Engineer: The target is a SnoaL-like domain-containing protein from Gammaproteobacteria, possibly just one domain of it, and the binder is a 68-residue minibinder.

Target sequence: MEQESLVEIAIEYFKKVDAGDPSYLHLFSENVDFFFPKFGQAKGKDALVEFGNRIGSSLTSIWHDIDGFKITTAGNTVIIEGQEGGVMSDGTSWPDNNISMGRFCSVFEFTGSLISRMYVYVDPDFPSRDAARIAVLSGTN

Starting design: MKRKRLSAAELKREKKRVTKEAEKMSEEELVAFLKELDKNRQDEDARELYTAAARVYMKKGRERRARR

The two are predicted to dock like this:
Amino acid sequence: MEQESLVEIAIEYFKKVDAGDPSYLHLFSENVDFFFPKFGQAKGKDALVEFGNRIGSSLTSIWHDIDGFKITTAGNTVIIEGQEGGVMSDGTSWPDNNISMGRFCSVFEFTGSLISRMYVYVDPDFPSRDAARIAVLSGTN
Amino acid sequence: MKRKRLSAAELKREKKRVTKEAEKMSEEELVAFLKELDKNRQDEDARELYTAAARVYMKKGRERRARR
Repeated sequence: MEQESLVEIAIEYFKKVDAGDPSYLHLFSENVDFFFPKFGQAKGKDALVEFGNRIGSSLTSIWHDIDGFKITTAGNTVIIEGQEGGVMSDGTSWPDNNISMGRFCSVFEFTGSLISRMYVYVDPDFPSRDAARIAVLSGTN
Repeated sequence: MKRKRLSAAELKREKKRVTKEAEKMSEEELVAFLKELDKNRQDEDARELYTAAARVYMKKGRERRARR
């Protein structure tokens, strides 16, 4: 029962983010431990606001396929694997379903009903502009 | 080309103005205000104003929880 409640809070985070609803900030503890690839690890709600500003400046829209989430729970931890996509501010959309797949994994830890840790594991190169690096490796020896 | 950055002094004044206005708002009004500011996310000055208002919003949440 408590784990179902935590899952609902984690899902609510994605709904609010996709809607541009700042009330997602109230889902977090004051000193939340946050990680996002290439942005790094930081603590506190101010870090979430900074992250949202920086990532949002490059996006026109983002969506998460909530109905398709694969959800794993263990104690106060909720792990969500899923699909995301969107449109970059330059008009480029992802996924392209070739190299850019839009797969992500988010690990939420809770203290009571508040998210006290959120680590995101995603390729931050959303439109997959790293294709030359990948091709170079496969073409050497 | 639409970019004209506020001077440091202008930005400081605007952040103070936004903070003062946000302090007068309810949390519900602040949600609407933040959504409006968020429409100009590509503008660095707008992001600074968003941050100022968001700090007020987070403070109001803390104060609400502390009143219990």

Where does the binder sit?

Analyst: On a mostly helical surface. Binder helix 2 meets target D21, P22 and H26, and the following loop reaches target G52, G56 and S57. Helix 3 lies across target V49 and N53, with salt bridges to D46 and E30. All structures and effects here come from computation, not from experiment.

Engineer: The first step is K35→H, in helix 2, where the lysine rests against target D21 and P22. What would you expect it to do to binding, if anything?

Analyst: Probably weaken it, so the starting sequence remains the working design. The variant has no reliable pose, which leaves the cause open.

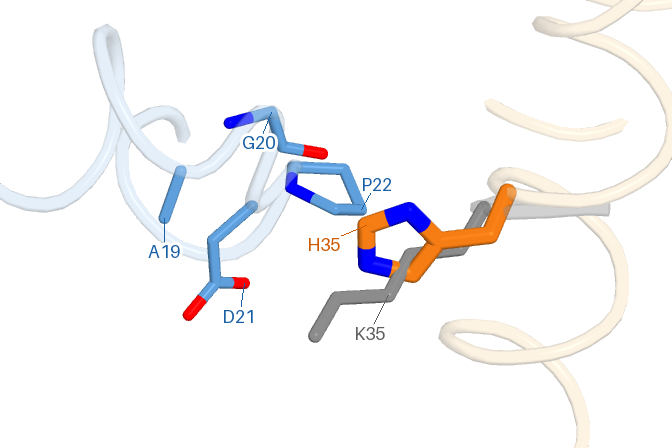
K35→H near target D21 and P22, with the old side chain gray, the new one orange and target residues blue. In every panel, a dashed line is a polar contact in that particular model; the text goes by what most predictions agree on, which may be fewer bonds.

Engineer: Binder L34, also in helix 2, touches target P22. Does L34→Y weaken or strengthen the predicted grip?

Analyst: It weakens it greatly in the prediction, so leucine stays. The binder cannot be placed with confidence, and crowding by the larger ring is only a guess.

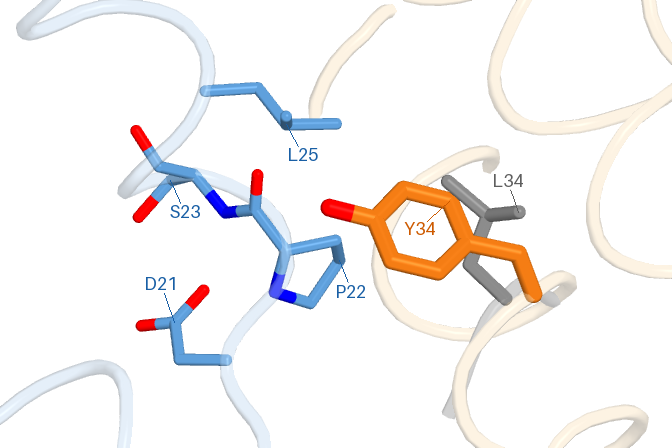
L34→Y, overlaid on the earlier pose, near target D21, P22, S23 and L25.

Engineer: Binder K20, in helix 1, has no consistent contact with the target. Is the K20→R variant a stronger binder?

Analyst: No, it is predicted to bind about as well, and it is not kept. Arginine finds no lasting contact either, as one might expect of a swap that preserves charge away from the interface.

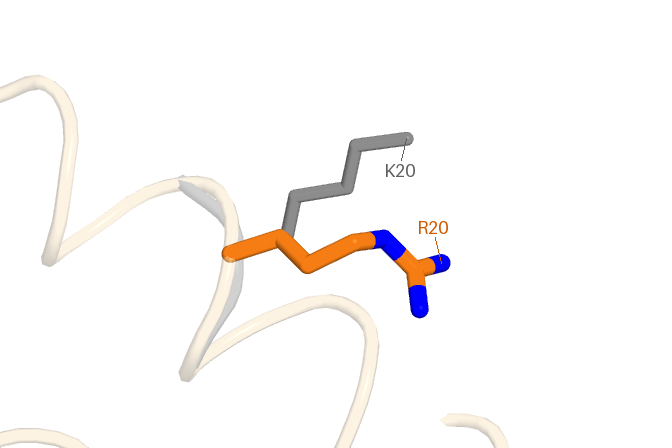
K20→R, with no target residue close enough to draw.

Engineer: In helix 3, R47 lies against target N53 and S57, while R65 forms a salt bridge with target E30 and sits near the like-charged K45. Suppose R47→F/R65→L were present. Would the binder be poorer?

Analyst: Yes, it is predicted to be far poorer, and both are dropped. No dependable pose emerges. Hydrophobic side chains may suit these polar neighbours badly, but neither mutation can be singled out.

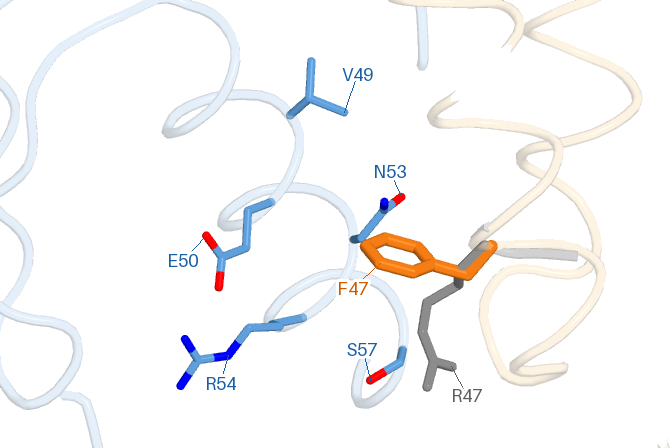
R47→F, overlaid on the earlier pose, near target N53 and S57.

Engineer: Y57, in helix 3, touches target S23 and H26 and hydrogen-bonds to that histidine. Quick check on Y57→L: gain, loss or wash?

Analyst: A large predicted gain, and it enters the working design. Leucine gives up the hydrogen bond and the S23 contact, and settles against target P22 and H26. Binder R41 also picks up contact with target N53. A compact nonpolar side chain probably fits between the proline and histidine rings better than tyrosine, enough to outweigh a lost hydrogen bond.

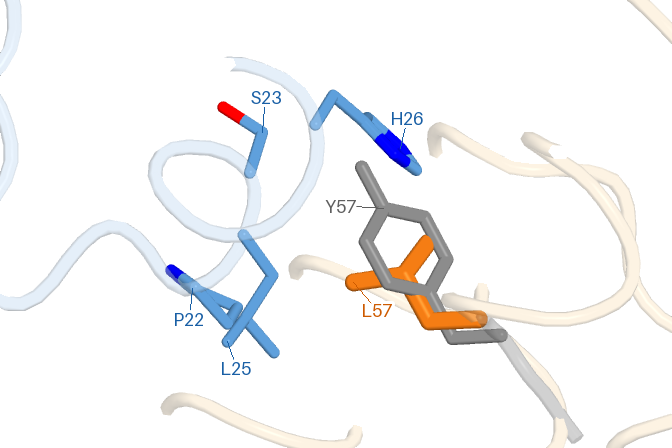
Y57→L among target P22, S23, L25 and H26.

Engineer: L34→Y comes up on this new background, where L34 still touches target P22. I wonder whether it makes the binder weaker.

Analyst: Yes, much weaker by prediction, so L34 remains. Tyrosine still meets P22, but binder R41 loses its hydrogen bond to the target G52 backbone and its contact with N53, bonding to the target L59 backbone instead. Binder R47 also loses a backbone hydrogen bond with N53. Extra bulk here seems to shift the binder, with costs elsewhere in the interface.

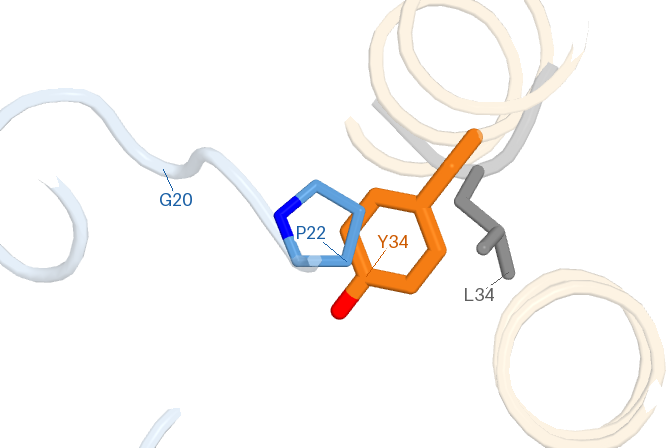
L34→Y beside target G20 and P22.

Engineer: R41, in the binder's loop, hydrogen-bonds to the target G52 backbone and lies along N53 and G56. What should R41→L do to binding?

Analyst: Probably weaken it sharply, so it is discarded. Leucine touches target G56 and S57, but its side chain cannot donate a hydrogen bond. Losing that link to the backbone is a likely part of the cost.

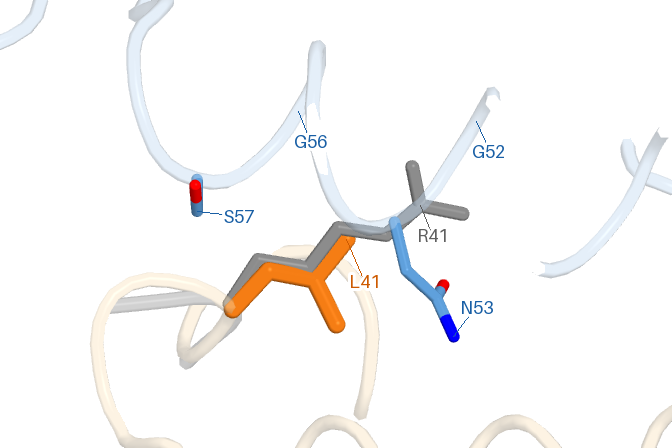
R41→L near target G52, N53, G56 and S57.

Engineer: In helix 2, E27 hydrogen-bonds to target H26, and L34 sits on target P22. Does E27→Q/L34→F loosen or tighten the grip?

Analyst: It is predicted to loosen it greatly, and neither is kept. There is no trustworthy pose to read. Trouble with a ring at position 34 would match the tyrosine results, though removing the charge at 27 could also matter.

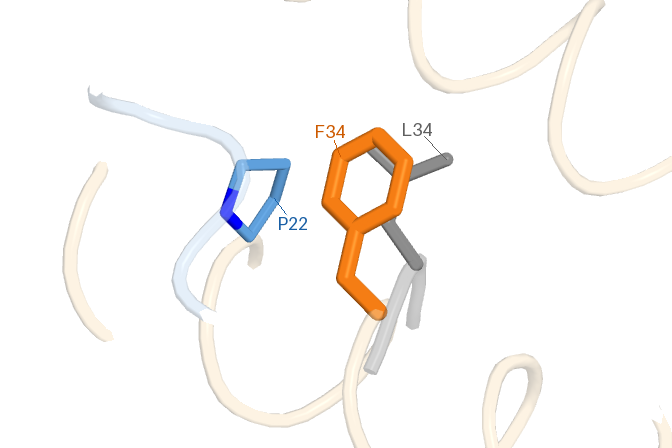
L34→F beside target P22.

Engineer: R55, in helix 3, forms a salt bridge with target D46. Is the R55→H variant stronger?

Analyst: No, it is modelled as far weaker, so arginine stays. Histidine hydrogen-bonds to D46, but it is shorter and mostly uncharged, which probably makes it a poor substitute. Binder R41 also trades its G52 bond and N53 contact for a contact with target S57, and binder R47 loses its backbone bond with N53.

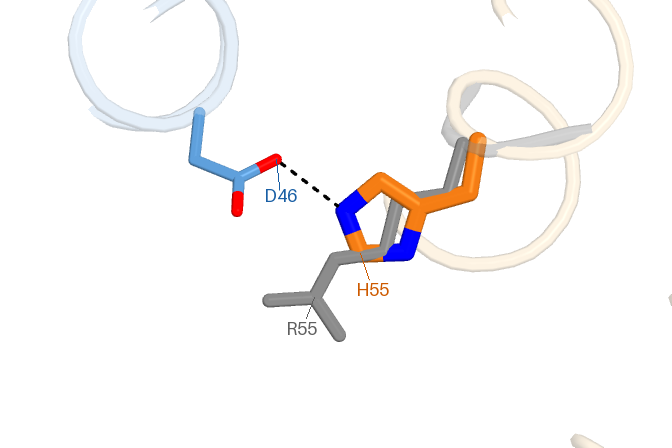
R55→H beside target D46.

Engineer: Binder L34 and L57 both touch target P22, and L57 also meets H26. Suppose L34→M/L57→F were present. Would binding be poorer?

Analyst: Yes, far poorer in the prediction, so both leucines remain. Methionine keeps the P22 contact and phenylalanine touches target P22, S23 and H26, yet binder R47 loses its backbone bond with N53. The pair may fit less snugly around the proline, although their effects cannot be separated.

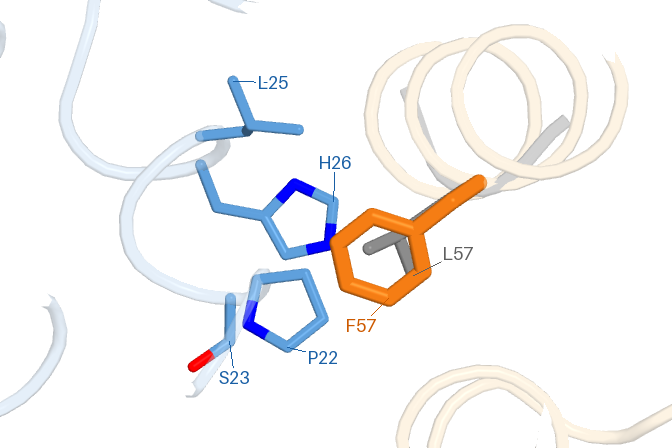
L57→F among target P22, S23, L25 and H26.

Engineer: Binder K35 rests on target D21 and P22, and binder R41 engages G52, N53 and G56. For K35→R/R41→V: gain, loss or wash?

Analyst: A large predicted loss, and the working design stands. The variant has no convincing placement. Valine cannot supply arginine's hydrogen bond, which fits the result for R41→L, but K35→R may contribute.

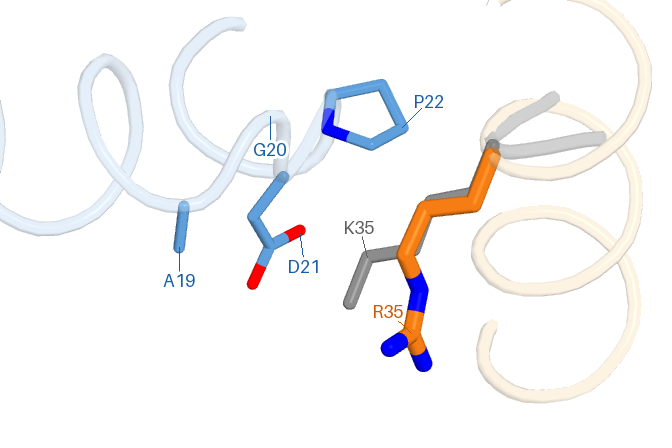
K35→R, overlaid on the earlier pose, near target D21 and P22.

Engineer: R41→L/R55→N replaces the arginines that hold the target G52 backbone and D46. Can you tell me whether that makes a weaker binder?

Analyst: Yes, a much weaker one is expected, and it is set aside. The pose is too uncertain to give contacts, but replacing either arginine alone is already costly in the earlier steps.

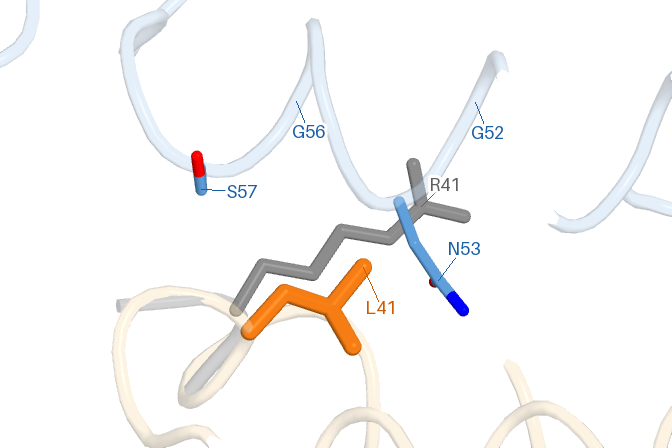
R41→L, overlaid on the earlier pose, near target G52, N53, G56 and S57.

Engineer: R41→P/R62→K changes that same loop arginine along with R62 in helix 3, which lies against target E30 and forms a salt bridge with it. What effect do you expect?

Analyst: Probably much weaker binding, so neither carries forward. Proline touches only target S57, and lysine hardly reaches E30. Two polar links are gone, and proline may also constrain the loop, so the blame could lie with either mutation or both.

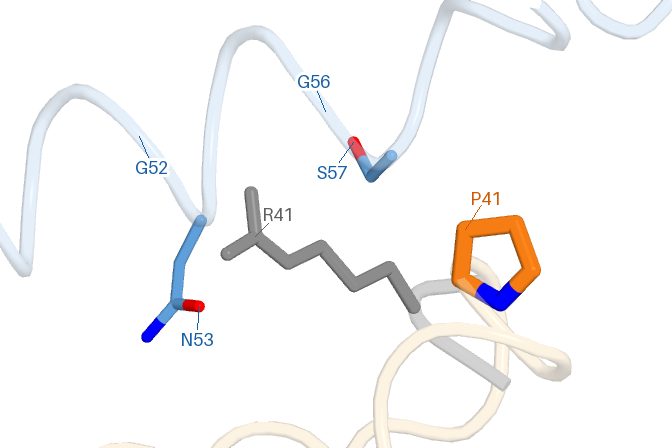
R41→P near target G52, N53, G56 and S57.

Engineer: R62→Y changes only that partner of target E30. Does it weaken or strengthen the grip?

Analyst: Neither. The predicted grip is essentially unchanged, and R62 stays. Tyrosine lies against E30 without a salt bridge, which suggests that the charge is dispensable here if contact is maintained.

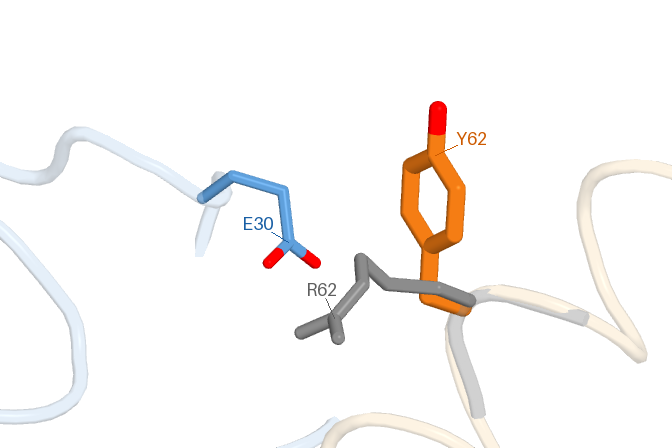
R62→Y beside target E30.

Engineer: Neither D38, in helix 2, nor R68, at the binder's end, touches the target consistently. Is the D38→Q/R68→Q variant a stronger binder?

Analyst: Yes, it is predicted to be stronger, and both mutations join the working design. Q38 rests on target G20 and hydrogen-bonds to its backbone, while Q68 makes no regular contact. Glutamine is longer than aspartate and can donate a hydrogen bond, which offers a plausible explanation, but no variant separates the two mutations.

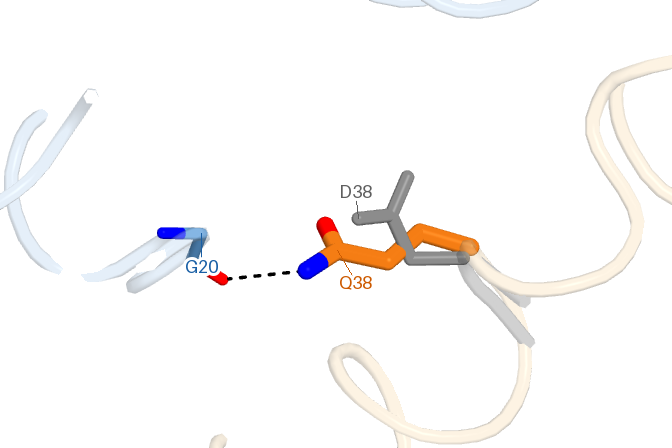
D38→Q beside target G20.

Engineer: In this design, loop residue Q42 hydrogen-bonds to target S89, and G61 in helix 3 just grazes target H26. Suppose Q42→L/G61→Q were present. Would the binder be poorer?

Analyst: Yes, far poorer as modelled, so both are left out. Without a reliable pose, the contacts cannot explain it. Leucine cannot make the side-chain bond to S89, and glutamine might crowd H26.

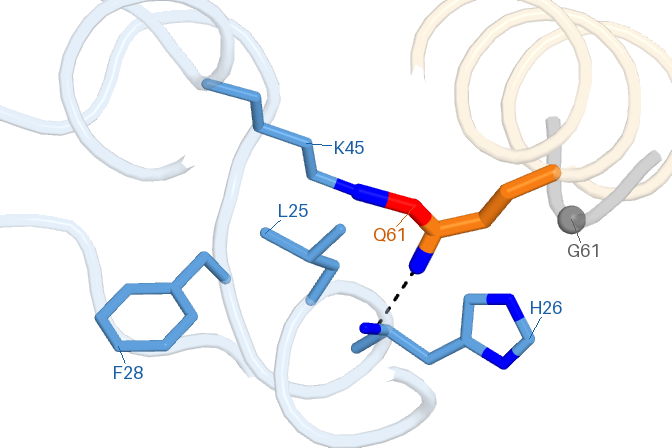
G61→Q near target L25, H26, F28 and K45.

Engineer: Binder R41 now hydrogen-bonds to target N53 as well as the G52 backbone, while binder R65 merely sits near the like-charged target K45. Is R41→K/R65→N a gain, loss or wash?

Analyst: A predicted loss, so it is not adopted. Lysine keeps the G52 bond and the contacts with N53 and G56, but lacks the N53 hydrogen bond. N65 has no stable contact. The missing bond may outweigh any relief of repulsion, though neither mutation is seen alone.

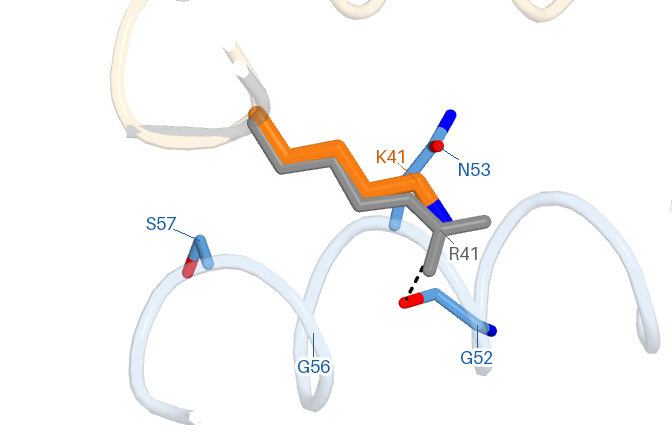
R41→K near target G52, N53, G56 and S57.

Engineer: Binder K35 now lies against target G20 and D21. I wonder whether K35→W makes the binder weaker.

Analyst: Yes, it is computed to be weaker, and lysine stays. Tryptophan touches target G20, D21 and also P22, so lost contact does not explain it. Since histidine also does worse here, a flexible, positive side chain may suit the acidic D21 better than a ring.

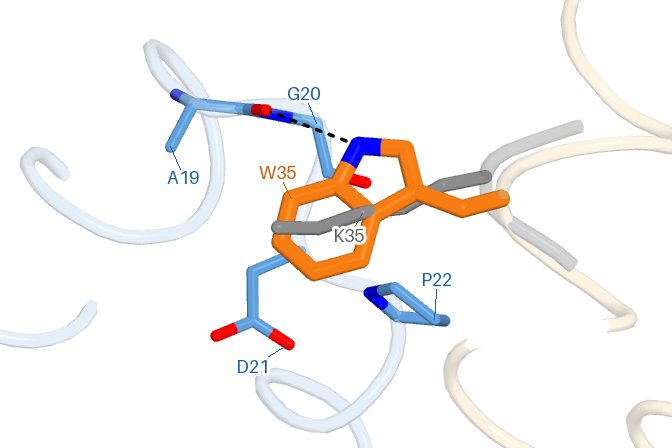
K35→W near target G20, D21 and P22.

Engineer: R47, in helix 3, rests on target N53 and shares a backbone hydrogen bond with it. What would you expect from R47→D?

Analyst: Probably a large drop in binding, so arginine is retained. The variant's position on the target is uncertain. A backbone bond does not itself require arginine, so the cost may come from the shorter side chain or the reversed charge.

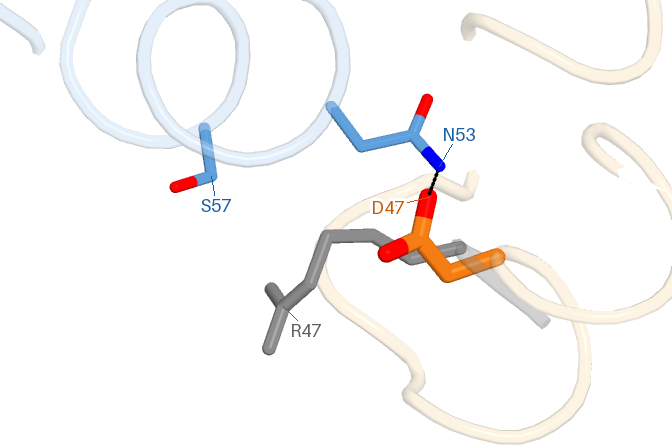
R47→D near target N53 and S57.

Engineer: Which design comes out best overall?

Analyst: The one carrying D38→Q/Y57→L/R68→Q. It is predicted to bind far better than the start, and its interface is modelled with confidence.

Final design: MKRKRLSAAELKREKKRVTKEAEKMSEEELVAFLKELQKNRQDEDARELYTAAARVLMKKGRERRARQ

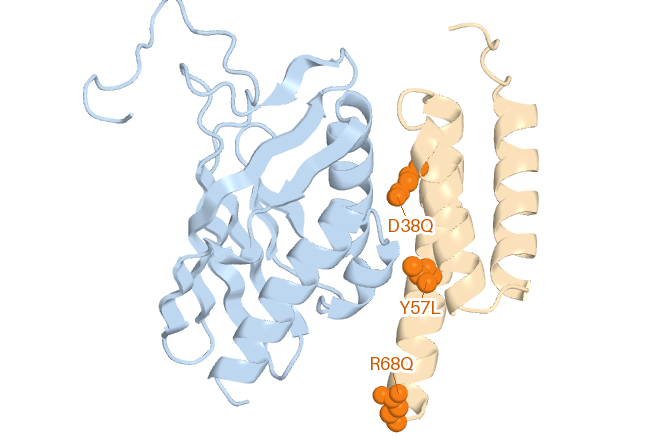
The whole final complex, with the target pale blue, the binder pale orange and the side chains changed by D38→Q/Y57→L/R68→Q as orange spheres.

Engineer: What does this target want from a binder?

Analyst: The predictions favor a nonpolar centre of well-matched size. Binder V31, L34 and L57 surround target P22, while binder Y50, T51, A54 and M58 cover target V49, though that second group is never varied. Leucine is the best of the residues tried at both 34 and 57.

Around that centre, they favor long polar side chains: R41 for the target G52 backbone and N53, R47 against N53, R55 for D46, and K35 beside G20 and D21. Q38 adds a bond to the target G20 backbone, with its benefit seen only alongside Q68. Binder position 62 accepts tyrosine, and position 20 accepts arginine.

They argue against aromatic rings at binder positions 34, 35 and 57, and against trading the arginines at 41, 47 and 55 for shorter neutral or acidic residues. In the predictions, keeping a local contact is not enough when a mutation disturbs the hydrogen bonds around target G52 and N53.